Scientist: The target is a DUF4143 domain-containing protein from Thermus.

Target sequence: MDLYLLRRLPPLEAHVGKRLIRSPKLYLRDSGLVHALLHIPDLEALLAHPVVGASYEGFVVENLLRVLPEGGEAFFYRTRAGAEVDLVLSLPGGRMVAVEVKRSLAPKPSRGFLEAIGDLAPQAAYVVYPGKEAFPLGRGVWATPLKALMENVGRGA

Starting minibinder: SLADNLLEFHRNLYRDIVRALRRREGLSRRRARRIARREVLPAFRAVRGAFDIDATDDELDAVLDAADQ

Structure prediction before any mutation:
């Protein structure tokens, strides 16, 4: 795929190595999203607009990747059992950070995210949301503003 | 800055949509550009609003105009 904004994340293979879903994860899905664009009716459908949702998630991911320290890497993680992390960051010093992206001001981690945290035991787990304050969501997961997570990731610690 | 990143992200999205409309749907360059601008502007505004980013519609228009060159 030659599209600039379609970032292909590799699967996280180093963790367990057995029968993971290895298909690349693409942001801003190209074919189904493009076909939907030809039929979007008006501005009042904006909140449900597929380009808006994809742009939100893609913007968050791209900003986090821009601040990765040298040696930092990004992956996705999915299992047949439904464990899922859209963005896993491998930071210097062996620090693993799992990230989920939500548009809600009252976010909840998905079931698949919580299952994946159990599988991966990351050093930190975040839900990026559009609010201004960081707060705990339970199970060691924190809701965080984008800027705060970018600062955390960029420090490399 | 987040503003620069927002503008660059939506310029790149615009270019990908134009390319897809031309390759997959066979649209003319002019029509593909018109549709892509119509779709990118509300996405830009929604993400700008969600993160309270200081970037303007005019700045987006300038970036998209440059991308059309």
């Amino acid at each position: 795929m030659d599209l600039y904004l379609l970032r292909r994340l590799p699967p996280l293979e180093a963790h367990v190595g057995k029968r993971l879903i290895r298909s690349p994860k693409l942001y801003l899905r190209d074919s189904g999203l493009v076909h939907a664009l030809l039929h979007i009716p008006d501005l009042e459908a904006l909140l449900a607009h597929p380009v808006v949702g994809a742009s939100y998630e893609g913007f968050v991911v791209e900003n986090l990747l821009r601040v990765l320290p040298e040696g930092g890497e990004a992956f996705f993680y999915r299992t047949r059992a439904g464990a899922e992390v859209d963005l896993v960051l491998s930071l210097p010093g062996g620090r693993m950070v799992a990230v989920e992206v939500k548009r809600s001001l009252a976010p909840k981690p998905s079931r698949g995210f919580l299952e994946a945290i159990g599988d991966l035991a990351p050093q930190a787990a975040y839900v990026v949301y559009p609010g201004k304050e960081a707060f705990p969501l339970g199970r060691g997961v924190w809701a965080t503003p984008l800027k705060a997570l970018m600062e955390n990731v960029g420090r490399g610690a | 800055s987040l503003a620069d990143n927002l503008l660059e992200f939506h310029r790149n999205l615009y270019r990908d949509i134009v390319r897809a409309l031309r390759r997959r749907e066979g649209l003319s360059r002019r029509r593909a550009r018109r549709i892509a601008r119509r779709e990118v502007l509300p996405a830009f505004r929604a993400v700008r609003g969600a993160f309270d980013i200081d970037a303007t519609d005019d700045e987006l228009d300038a970036v998209l105009d440059a991308a059309d060159q």

Colleague: Every structure and outcome here is a computed prediction, not a laboratory measurement.

Scientist: Binder F9, in helix 1, rests against target L28, S55, G58, F59 and E62. What does F9N do?

Colleague: It ranks far worse than the start, which remains the working design. No reliable pose emerges; asparagine is probably too small and polar to cover the surface beneath the ring.

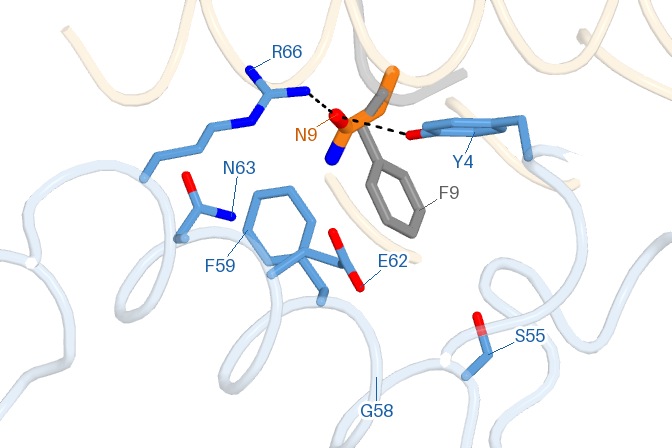
F9N near target S55, G58, F59 and E62, with the old side chain gray, the new one orange and target residues blue. These views use one predicted model apiece and draw its polar contacts as dashes; the text goes by what most predictions agree on, which may be fewer bonds.

Scientist: In the binder's loop after helix 2, I53 touches target F59. How does I53R fare?

Colleague: Far worse, and the binder's placement becomes uncertain. A charged side chain likely makes a poor partner for that hydrophobic spot.

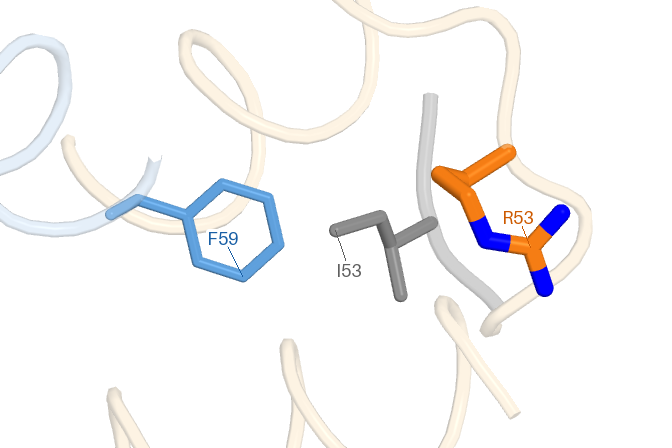
I53R beside target F59.

Scientist: R38, in binder helix 2, only grazes target L37. What about R38W?

Colleague: The ranking hardly moves, so arginine stays. Tryptophan brushes target I40, L43, E44 and L47, while binder L2 loses target K147 and binder A46 loses target V52. Such glancing contacts seem to bring no net gain.

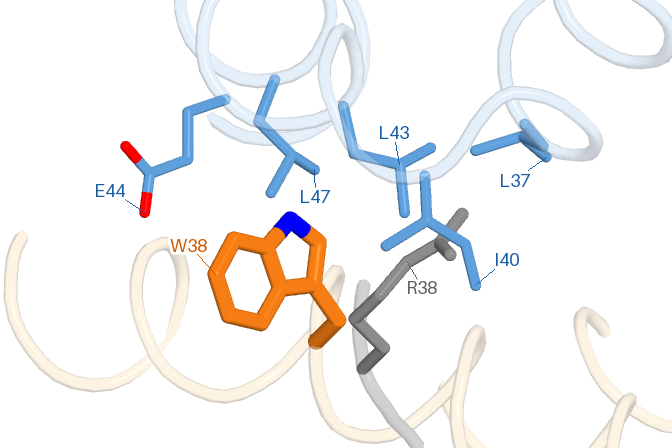
R38W with target L37, I40, L43, E44 and L47.

Scientist: Binder L13, in helix 1, lies against target L5. What happens with L13Y?

Colleague: That variant ranks far worse and has no dependable pose. Tyrosine's bulk or its hydroxyl may be hard to accommodate.

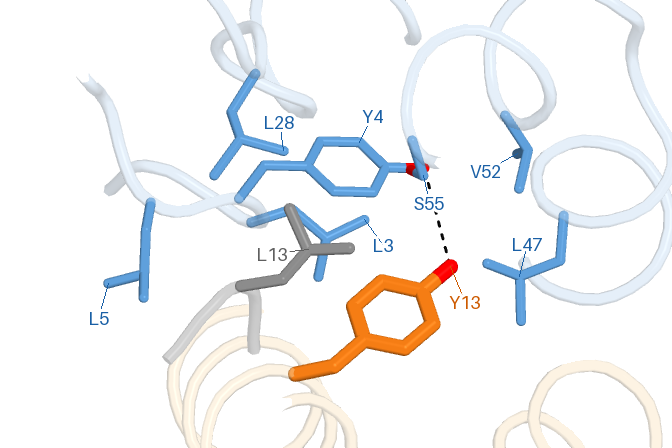
L13Y near target L5, L28 and S55.

Scientist: And L13F, replacing the same leucine beside target L5?

Colleague: It also ranks far worse, again without a clear pose. Phenylalanine has no hydroxyl, so the large, rigid ring is the likelier problem in both. Leucine stays.

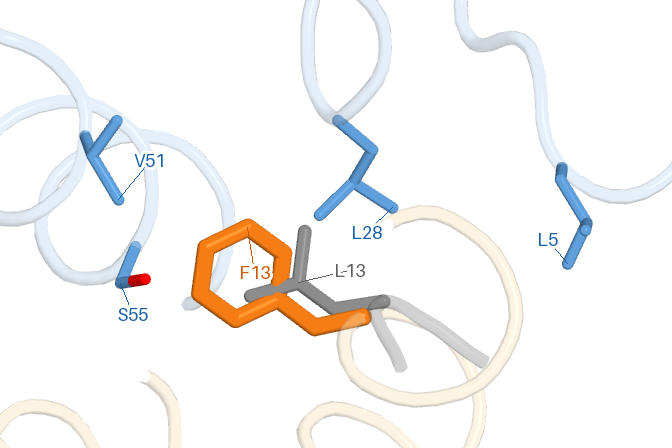
L13F with target L5, L28, V51 and S55.

Scientist: A46, in binder helix 2, touches target V52. How does A46F do?

Colleague: It ranks better and becomes the working design. The ring keeps V52 and reaches target Y56 and R103, while binder H10 gains a hydrogen bond to target S55. Phenylalanine plausibly covers surface that alanine's methyl group cannot reach.

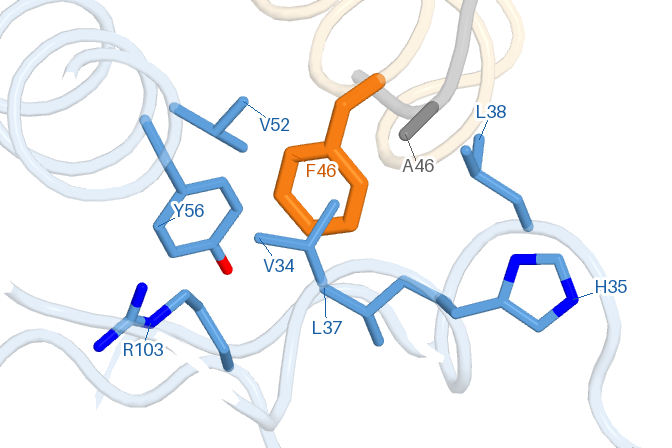
A46F near target V52, Y56 and R103.

Scientist: Binder I17, in helix 1, lightly brushes target L3 and V51. What comes of I17N?

Colleague: A worse ranking, so isoleucine is kept. Asparagine makes no lasting target contact. Even a light hydrophobic touch may matter, or asparagine may support the helix less well.

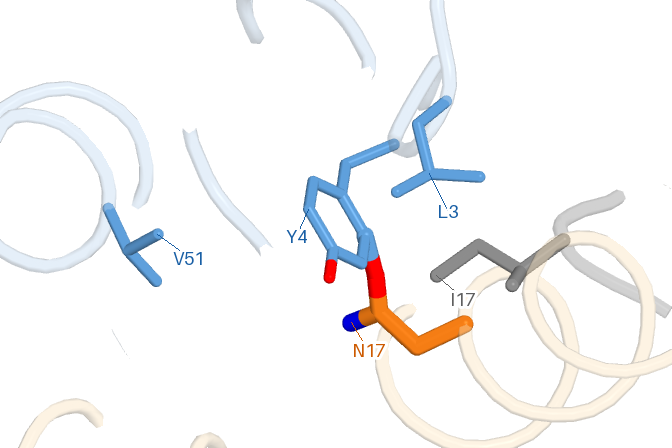
I17N with target L3, Y4 and V51.

Scientist: E39, in binder helix 2, now sits against target V51. What about E39L?

Colleague: This ranks better, and joins A46F in the working design. Leucine contacts target E44, L47, A48 and V51, and binder I35 gains contact with E44 too. A largely hydrophobic patch bordered by an acid probably suits leucine more than another negative charge.

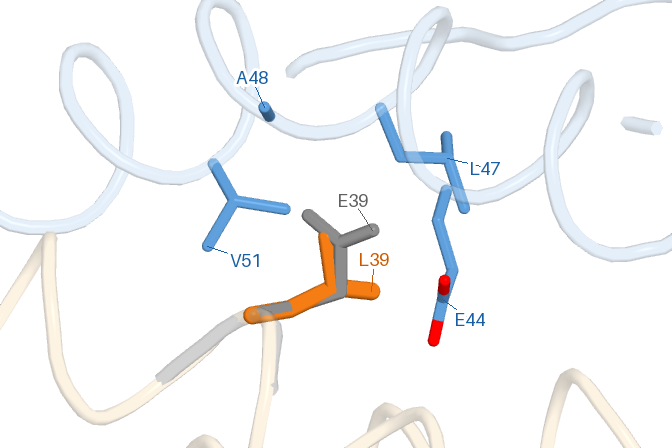
E39L near target E44, L47, A48 and V51, with the old binder laid onto the new pose.

Scientist: Binder E8, in helix 1, forms a salt bridge with target R66. How does E8D compare?

Colleague: It ranks about level and is not adopted. Aspartate preserves the bridge, though binder L39 loses target A48. Charge appears to matter more than length here.

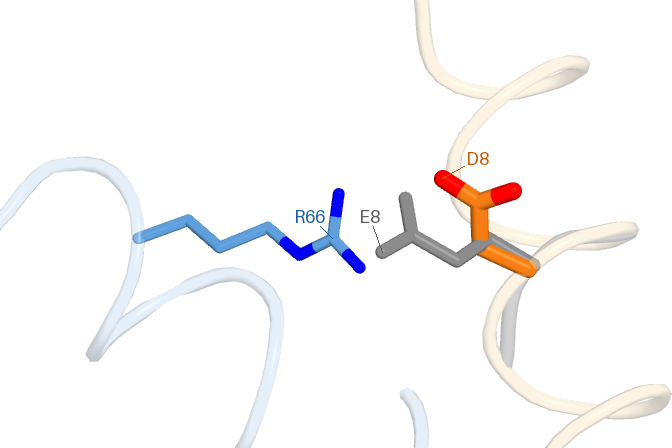
E8D beside target R66.

Scientist: V47, in binder helix 2, nestles against target S55, Y56 and F59. What does V47M do?

Colleague: The variant ranks far worse. Methionine touches the same residues, but the pose shifts. Binder L2 and N5 pick up target F59, and binder A20 reaches target V34. Meanwhile binder F9 loses target E62, binder I17 loses target V51, and the hydrogen bond from binder H10 disappears. The longer side chain may push the helices out of position.

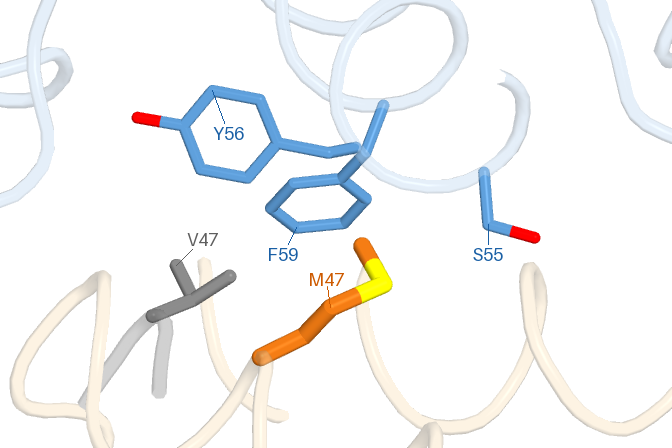
V47M with target S55, Y56 and F59.

Scientist: What about I53K, where the binder's loop meets target F59?

Colleague: Like arginine, lysine ranks far worse. It holds no steady contact with the target, which strengthens the inference that F59 needs a hydrophobic neighbor here.

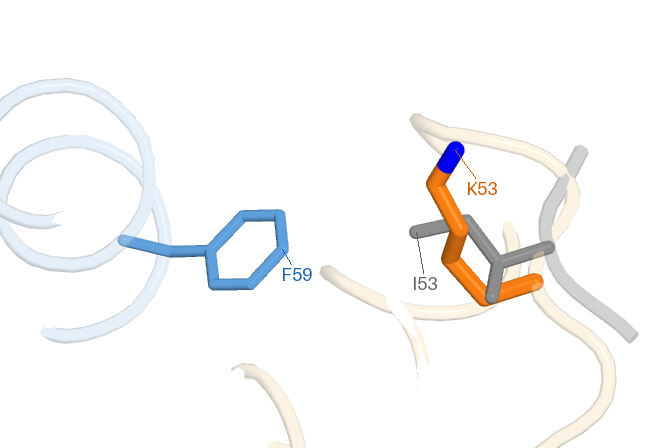
I53K beside target F59.

Scientist: Binder A43, in helix 2, touches target V51 and V52. How does A43K fare?

Colleague: It ranks far worse, with no trustworthy placement. The helix probably approaches those valines too closely to admit a long, charged side chain.

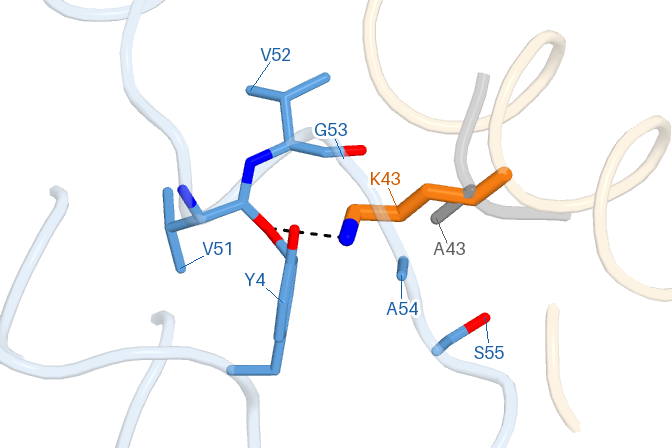
A43K near target V51, V52 and S55.

Scientist: F51, in binder helix 2, contacts target Y56, F59, V60, P130 and L146. What happens with F51M?

Colleague: The ranking is far worse. Methionine retains Y56, F59 and L146 but misses V60 and P130, and binder L39 loses target A48. A slender, flexible chain apparently cannot fill this hydrophobic pocket as the ring does.

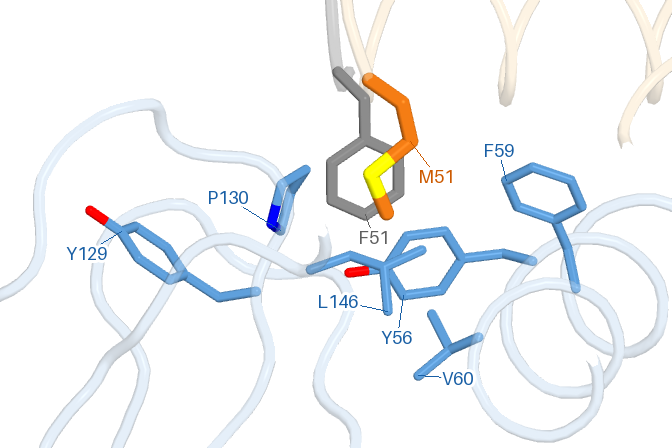
F51M among target Y56, F59, V60, P130 and L146.

Scientist: Binder P42, in helix 2, has no consistent target contact. What about P42L?

Colleague: It ranks much the same, so proline remains. Leucine reaches target A48 and V52, but binder I35 loses target E44. The gain and loss may offset each other.

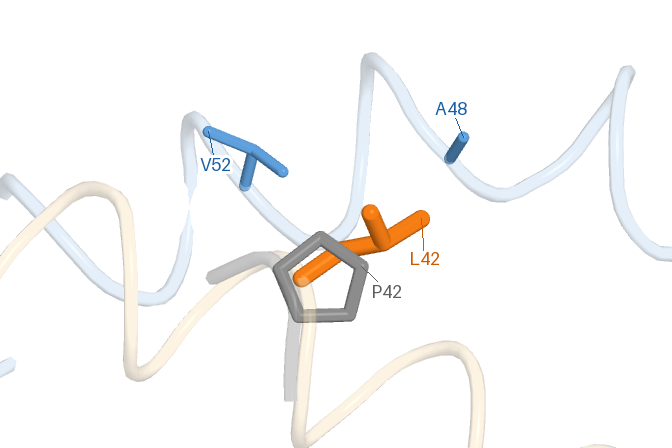
P42L with target A48 and V52.

Scientist: Back at binder V47, against target S55, Y56 and F59, what does V47P do?

Colleague: It ranks far worse, and the pose is unresolved. Proline removes a backbone hydrogen bond donor and may bend the helix. Together with methionine, it suggests that this site is sensitive to shape.

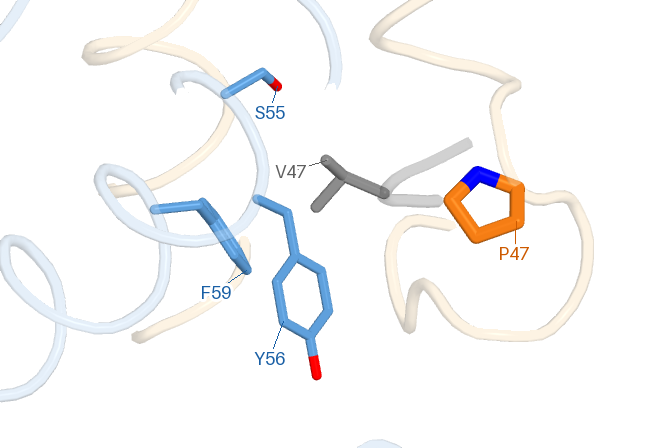
V47P laid onto the earlier design's pose, near target S55, Y56 and F59.

Scientist: Binder F9 now touches target L6, S55, G58, F59 and E62. How does F9H compare?

Colleague: The two rank about equally, and phenylalanine is retained. Histidine stays against G58, F59 and E62, and forms hydrogen bonds to E62 and the backbone of S55. Given the asparagine result, polarity seems acceptable when it comes with a flat ring.

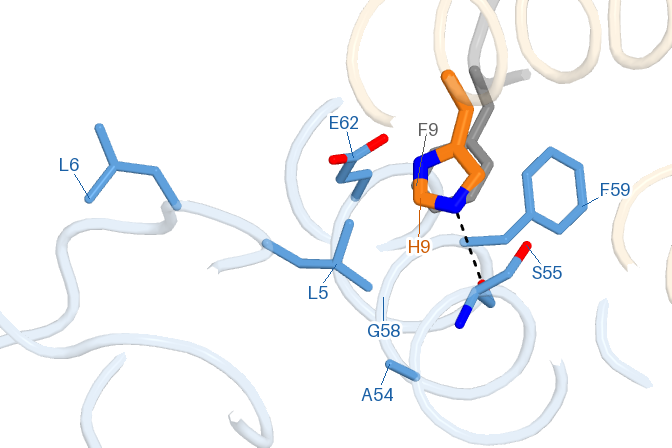
F9H near target S55, G58, F59 and E62.

Scientist: And F51L, where the binder's ring sits among target Y56, F59, V60, P130 and L146?

Colleague: Leucine ranks far worse. Like methionine, it misses V60 and P130. Binder N5 trades its packing against target N63 for F59, while binder L39 and A50 lose target A48 and Y56, respectively. Hydrophobicity alone seems insufficient without the ring's size and shape.

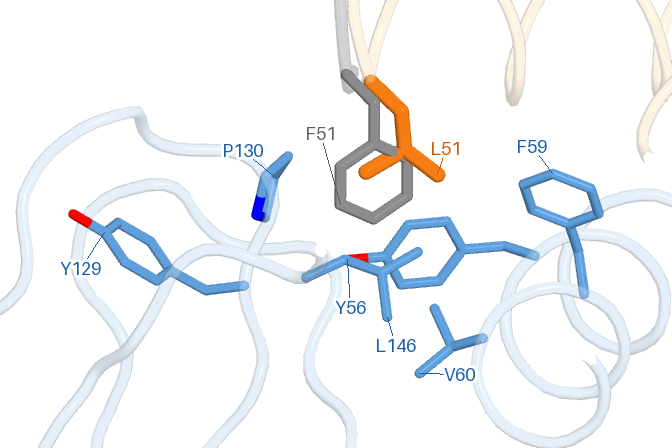
F51L among target Y56, F59, V60, P130 and L146.

Scientist: V18, in binder helix 1, makes no sustained target contact. What comes of V18L?

Colleague: It ranks worse. Leucine doesn't engage the target either, and binder L39 loses target A48. The contacts don't really explain this, since E8D has the same loss without a penalty.

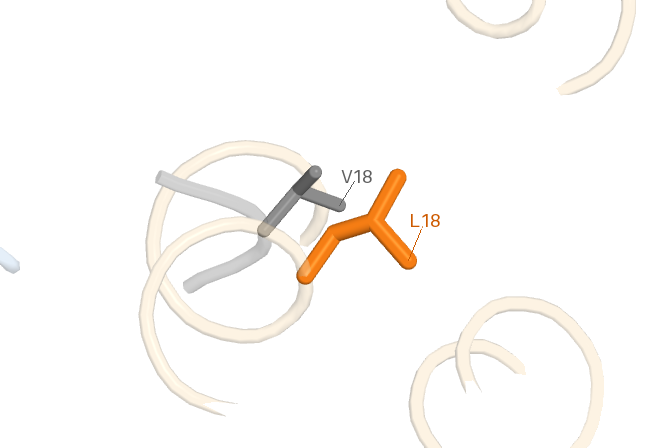
V18L, with no target residue close enough to draw.

Scientist: What about F9A, removing the binder's ring from target L6, S55, G58, F59 and E62?

Colleague: That replacement ranks far worse. Alanine keeps no stable target contact, and binder F51 loses target P130. A methyl group presumably cannot span the gap that either ring fills.

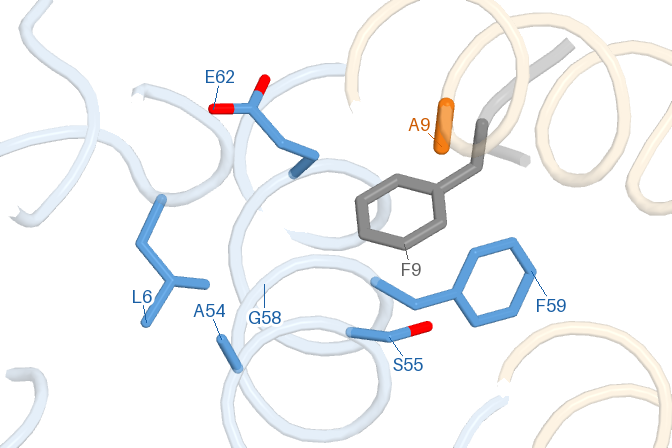
F9A near target L6, S55, G58, F59 and E62.

Scientist: Which design is best overall?

Colleague: The one carrying A46F and E39L. It ranks far better than the start, and its interface is confidently predicted.

Final sequence: SLADNLLEFHRNLYRDIVRALRRREGLSRRRARRIARRLVLPAFRFVRGAFDIDATDDELDAVLDAADQ

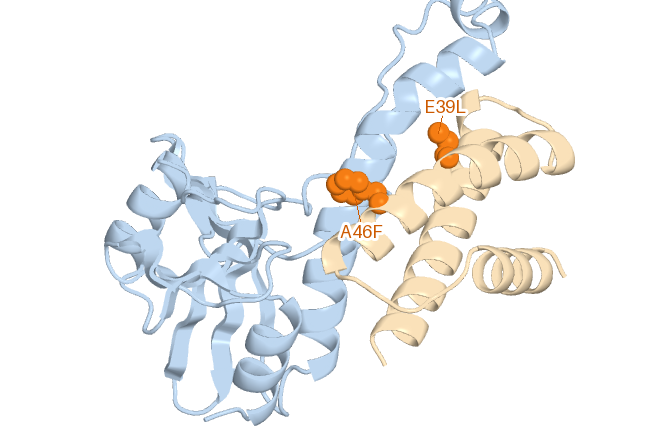
The final complex, with the target pale blue, the binder pale orange and the E39L and A46F side chains as orange spheres.

Scientist: So what does this target want from a binder?

Colleague: The predictions favor closely fitted, mostly hydrophobic coverage around target S55, Y56 and F59. On the binder, that means a ring at 9, either phenylalanine or histidine, with phenylalanine at 51, valine at 47 and isoleucine at 53. Leucine at 13, isoleucine at 17 and a small alanine at 43 cover target L5, V51 and V52. The gains come from extending this surface, with leucine at 39 toward target L47 and phenylalanine at 46 toward target Y56 and R103.

Polar contacts complete the modelled interface: binder N5 hydrogen bonds to target N63 and R66, and binder H10 to target S55. Either acid at binder position 8 pairs with target R66, and binder R38 pairs with target E44.

On the binder, the predictions disfavor long, positive side chains at 43 or 53, aromatics at 13, methionine or proline at 47, asparagine at 17, leucine at 18, and losing the ring at 9 or 51.